Substitutions in a nanobody directed against C-factor

Target, C-factor: MKRAEGTGKSAIVHISALLGSLEDVPSLFSHFPVISYRCSKAALNMLSRCQSVGYKQDGILSIAIHPGWVKTDMGGDQAPLTKEDSVGAMMKIIYSLSEEQSGTFVDWKGKTIPW

Starting nanobody, numbered sequentially along the chain like the target: QVQLQESGGGLVMTGGSLRLSCAVSGRISGNYNSAWFRQAPGKEREFVSGMNNYNGLIYSADSVKDRFTISRDKTKNTVYLQMNSLKPEDTAVYYCAALTLTPLGSGSTFIVDLYWGQGTQVTVSS

Predicted complex (target, then binder):
Amino acid sequence: MKRAEGTGKSAIVHISALLGSLEDVPSLFSHFPVISYRCSKAALNMLSRCQSVGYKQDGILSIAIHPGWVKTDMGGDQAPLTKEDSVGAMMKIIYSLSEEQSGTFVDWKGKTIPW
Amino acid sequence: QVQLQESGGGLVMTGGSLRLSCAVSGRISGNYNSAWFRQAPGKEREFVSGMNNYNGLIYSADSVKDRFTISRDKTKNTVYLQMNSLKPEDTAVYYCAALTLTPLGSGSTFIVDLYWGQGTQVTVSS
């Protein structure tokens, strides 16, 4: 049970992106070559991973979450997710965050993304 | 130290209504998120409905979105869950949660502080 009875828990949440995955570069690069963006999100992923180790004894969790392809100015009309759906899904993950998920990179549904 | 106290649970017949309350006390910043979760016996705790208390954005589980409404009385610092058209499957312990998001540096990173209440039992009978 991840619930604490009124006791506060702290975590660090990074809004990352699928494009920050190093493993997925060969399959995604030709469609989305945006190197500067990829590097910034990969750096964010590294930070999250380091924090999950460095803050472990302080009881502070760290997770990187890809919010999905969201209908915004950047995502355009073709994006399958509304802002509300993405935020709602990510909030569910954050509310349910446990030590098991610390140091992971997941999408908005909680599915693991390769680093 | 932040404390959340739920109330308003009880026994209700199928088709009935209940309103749960969650009193929030202690040193919590004024801009926070609220949510209700529930846990039936033998099941994992599941999300019911949530709200960003600053901008009013509401997000609810599909199974309840037409029947349950989250709201807030800012002056009483109390969060509510109005539950209508109750079904036996809604029987569970209902938990209130509060969550603060503090931006850190880049704007893509947030410090999250999460608080839970003790729970209140809702039983829906035939």

All structures described here, and all gains, losses and neutral effects, are computed rather than measured.

Step 1. The first substitution is L114V, in the binder's CDR3 loop. L114 forms a backbone hydrogen bond with target K9 and rests against target Y95. With L114V, the predicted affinity rises. Valine keeps both interactions, and binder N33 gains a backbone hydrogen bond to Y95. A shorter, β-branched side chain probably suits this strand-like pairing. The variant becomes the parent sequence.

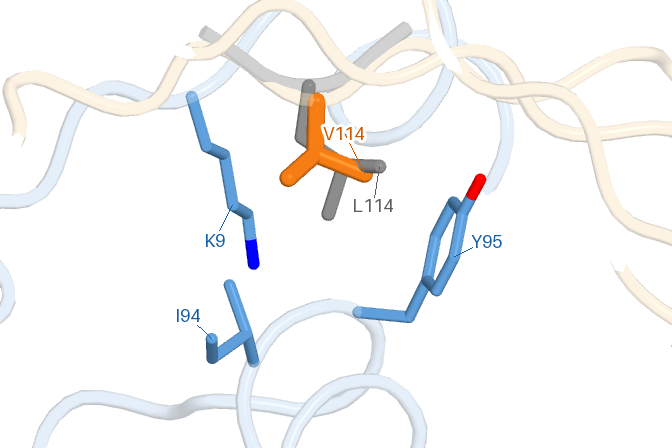
L114V beside target K9, I94 and Y95, with the old side chain gray, the new one orange and target residues blue. The close-ups each come from a single predicted structure, whose polar contacts are dashed; the text goes by what most predictions agree on, which may be fewer bonds.

Step 2. Y115F removes the hydroxyl from a CDR3 tyrosine that lies against target T7 and G8. Affinity will probably stay put. The ring now meets target A4, and binder V112 loses its packing on target A11. The hydroxyl appears dispensable, and the parent sequence is retained.

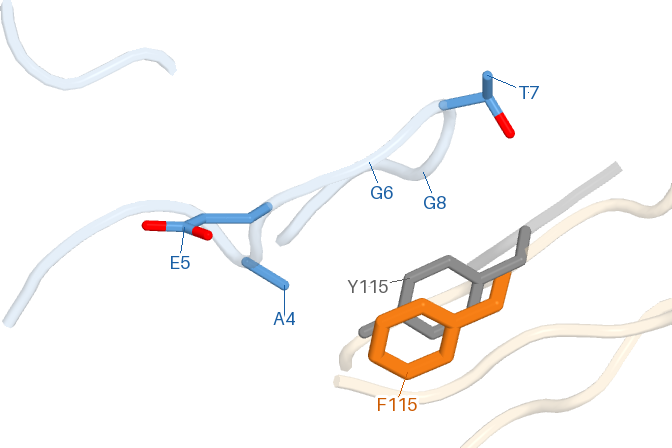
Y115F with target residues A4 through G8.

Step 3. S108T and V112L are made together in CDR3. S108 pairs through its backbone with target I15, while V112 pairs with target A11 and nestles among A11, V13 and I94. The doubly substituted binder is predicted to grip the target far less tightly. The backbone bonds survive, but L112 loses V13, and binder V114 loses target Y95. Leucine may fit poorly between the target's strand and helix, although this step cannot separate the substitutions. Neither is kept.

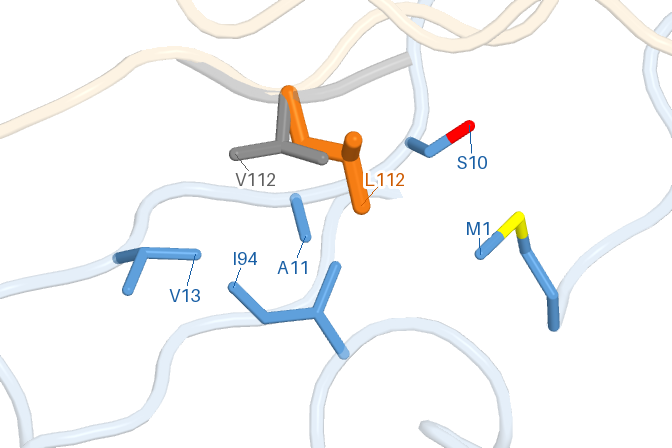
V112L with target S10, A11, V13 and I94.

Step 4. S34L alters a CDR1 serine whose backbone hydrogen-bonds to target Y95. Computed affinity turns out lower. L34 only grazes Y95, and binder V112 again loses its packing on target A11. The larger side chain may shift the backbone out of bonding position, and the serine stays.

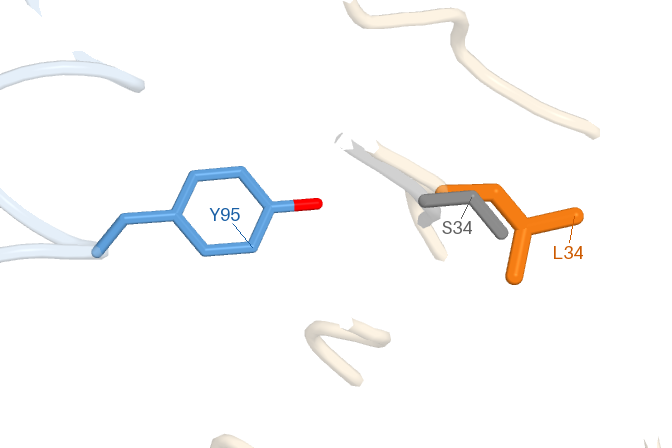
S34L beside target Y95.

Step 5. Y59F is combined with Y115W. Y59, in CDR2, covers G88 and M91 on a target helix, and Y115 touches target T7 and G8. Modelling suggests unchanged binding. F59 keeps the same partners, while W115 contacts target A4 and G8 and hydrogen-bonds to the backbone of E5. Binder L57 and V112 lose packing on target V87 and A11, respectively, so gains and losses may cancel. The parent sequence stands.

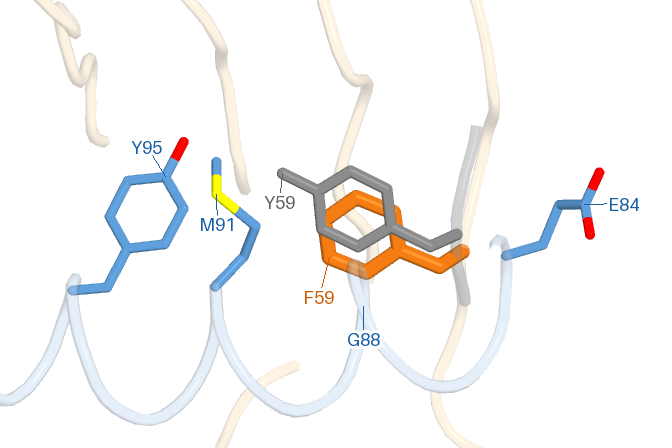
Y59F with target E84, G88, M91 and Y95.

Step 6. A35W enlarges a CDR1 alanine that sits against target Y95. With this substitution, predicted affinity falls sharply. W35 meets target M91 instead, while binder N33 loses its hold on M91 and Y95, and binder L57 leaves target V87. New contacts from binder Y59 and D113 do not compensate. The indole probably crowds the helix, and it is discarded.

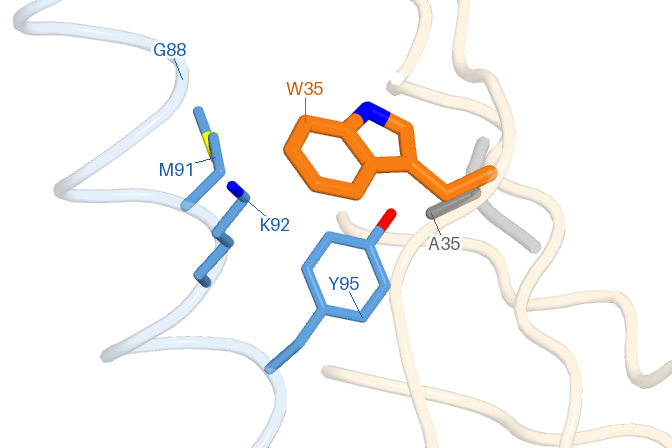
A35W with target G88, M91, K92 and Y95.

Step 7. S108G removes the side chain of the CDR3 residue paired with target I15. Affinity is expected to stay about level. The backbone hydrogen bond persists, and binder V114 adds packing on target K9. Position 108 seems to need no side chain to make its bond. The parent sequence is unchanged.

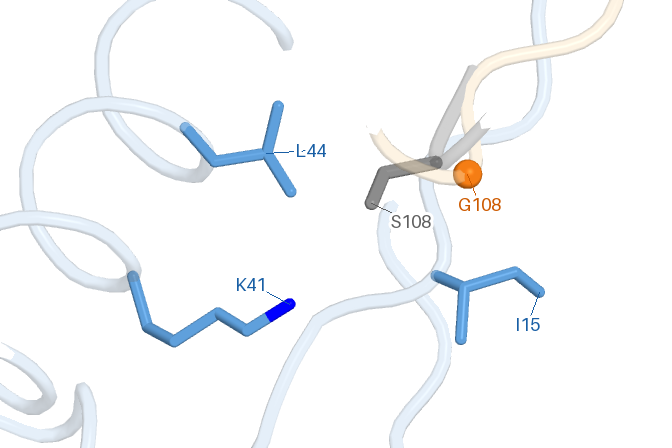
S108G with target I15, K41 and L44.

Step 8. A35I is paired with T109E. A35 touches target Y95, and T109, in CDR3, both hydrogen-bonds to target H14 and leans on it. This form is predicted to grip the target much less tightly. I35 still touches Y95. E109 lies against target I12 and H14, but hydrogen-bonds to Q51 instead of H14. Binder N33 loses its bond to Y95, and binder L57 leaves target E84 and V87. The resemblance to step 6 suggests crowding at position 35, though the glutamate may also contribute. Both are dropped.

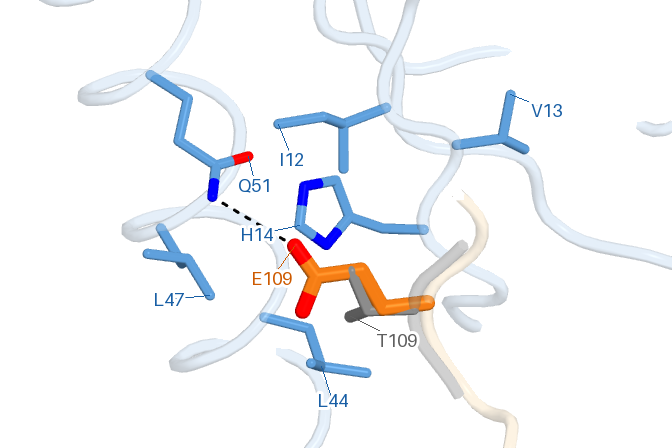
T109E with target I12, H14, L44, L47 and Q51.

Step 9. S34G and T109K replace binder residues that hydrogen-bond to target Y95 and H14, respectively. Computed affinity comes out lower. Both bonds disappear, although K109 extends along target H14, L44 and L47. Glycine, like leucine, scarcely reaches Y95, so serine may hold the local backbone in a way neither can. The lysine's share of the loss is unresolved, and neither substitution is kept.

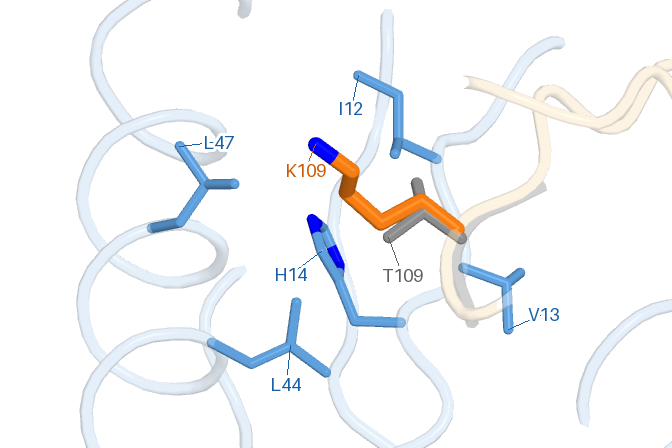
T109K with target I12, H14, L44 and L47.

Step 10. L57Y accompanies T109Q. L57, in CDR2, rests on target E84 and V87, and T109 engages target H14. The calculation suggests essentially unchanged binding. Y57 gives up V87 but hydrogen-bonds to the E84 backbone. The amide of Q109 preserves a bond to H14, and the residue also reaches target L44. These look like even exchanges, and the parent sequence remains.

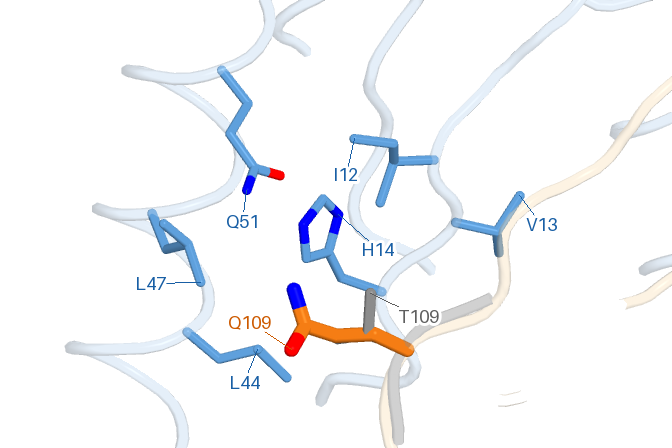
T109Q with target I12, H14, L44, L47 and Q51.

Step 11. S108T returns, now with I111F in CDR3. S108 pairs with target I15, whereas I111 makes only glancing contact with target A11. With this pair, predicted affinity rises. T108 keeps the backbone bond, and F111 settles against target S10 and I60. Binder V114 gains packing on target K9, while V112 loses its packing on A11. The aromatic ring plausibly covers surface that isoleucine left unused, and threonine favors extended backbones, but neither is tested alone. This result also points to V112L as the likelier cause of the loss in step 3. Both substitutions join L114V in the parent sequence.

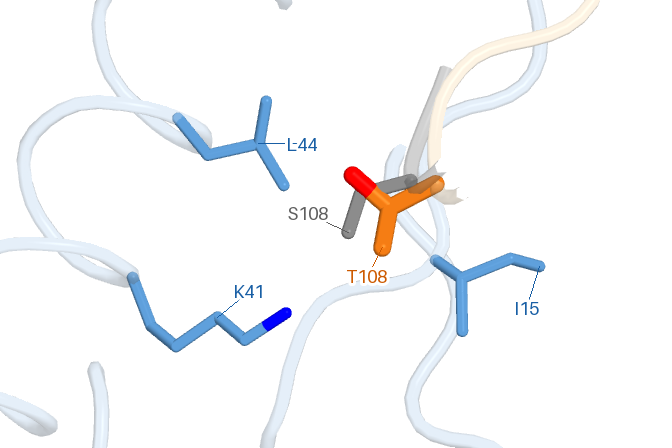
S108T with target I15, K41 and L44.

Step 12. F110Y adds a hydroxyl to a CDR3 residue that pairs with the backbone of target V13 and lies on I15. Affinity will probably stay where it is. Tyrosine reproduces both interactions, and its hydroxyl finds no target partner, which may explain the indifference. F110 is retained.

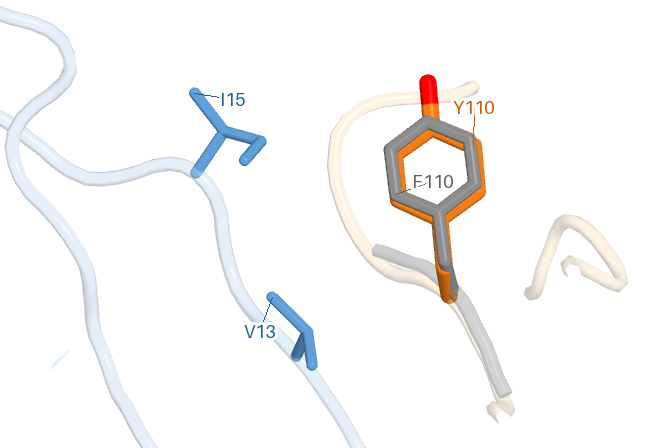
F110Y with target V13 and I15.

Step 13. L101M is made together with F110Y. L101, in CDR3, has no consistent contact with the target, while F110 engages target V13 and I15. This form is predicted to grip just as tightly. M101 likewise finds no lasting partner, and Y110 behaves as before. Since F110Y alone is neutral, L101M appears neutral too. Neither is adopted.

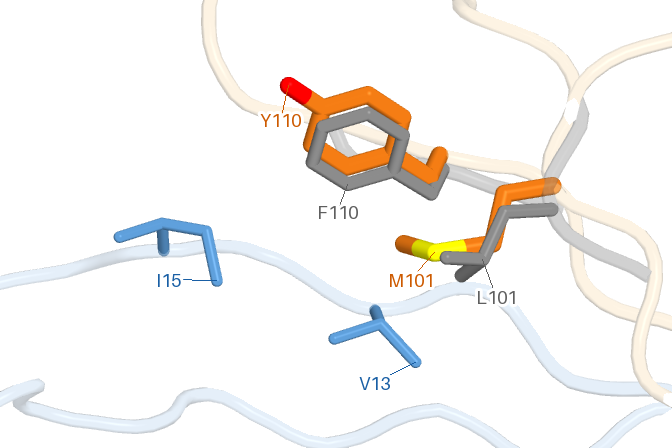
F110Y and L101M, with target V13 and I15.

Step 14. T109I replaces the threonine bonded to target H14 with a nonpolar, β-branched residue. Computed affinity turns out about the same. Isoleucine cannot make the hydrogen bond, but it touches H14 and L44, and this packing may offset the loss. T109 stays.

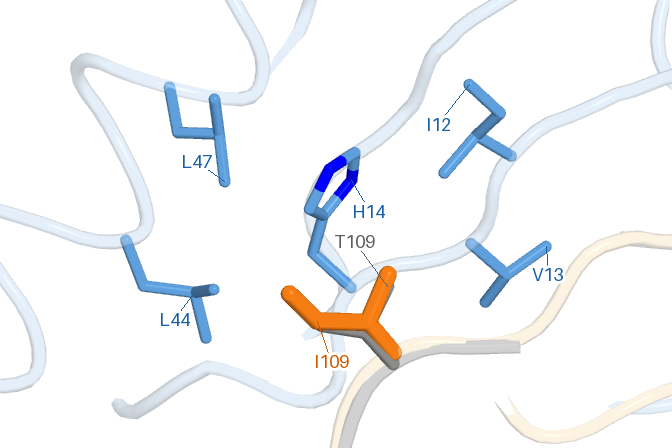
T109I with target I12, H14, L44 and L47.

Step 15. L99I moves the branch point of a CDR3 side chain lodged against target M91, I94 and Y95. Modelling suggests poorer binding. I99 touches the same residues, so the contacts do not explain the decline; leucine's shape may simply fit better. L99 is retained.

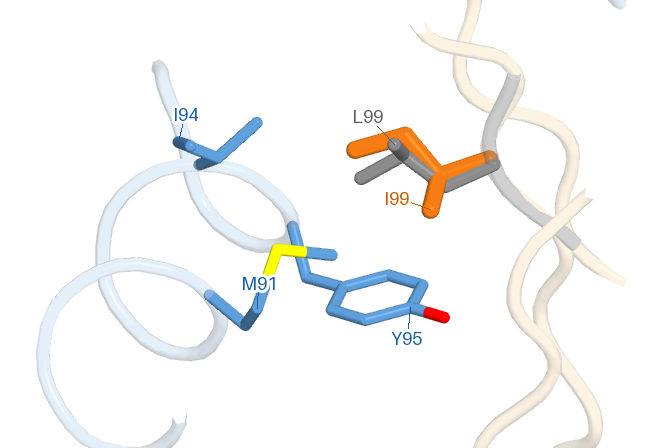
L99I with target M91, I94 and Y95.

The best design is the one from step 11. It carries S108T, I111F and L114V, and is predicted to bind better than the starting nanobody through a confidently modelled interface.

Final sequence: QVQLQESGGGLVMTGGSLRLSCAVSGRISGNYNSAWFRQAPGKEREFVSGMNNYNGLIYSADSVKDRFTISRDKTKNTVYLQMNSLKPEDTAVYYCAALTLTPLGSGTTFFVDVYWGQGTQVTVSS

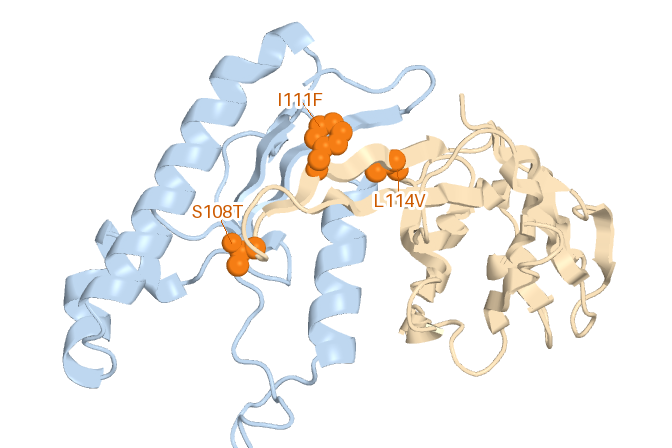
The final complex, with the target pale blue, the binder pale orange and side chains that differ from the start as orange spheres.

The predictions favor a binder that pairs CDR3 positions 108, 110, 112 and 114 with the backbone of the target strand from G8 to I15. Valine is preferred to leucine at 114, and probably at 112. An aromatic residue suits 110, and F111 with T108 is the best combination tried at those sites. Position 109 accepts threonine, isoleucine or probably glutamine, whereas charged residues there appear only in pairs predicted to bind less well. Changes at 101 and aromatic exchanges at 115 offer little.

On the target helix, the models favor close packing around M91, I94 and Y95 by binder N33, A35, A97 and L99, supported by framework F37 and F47 and by L57 and Y59 in CDR2. They favor keeping serine at 34, a small side chain at 35 and leucine at 99. Above all, they argue against extra bulk at 35 and probably at 112, where the fit already appears snug.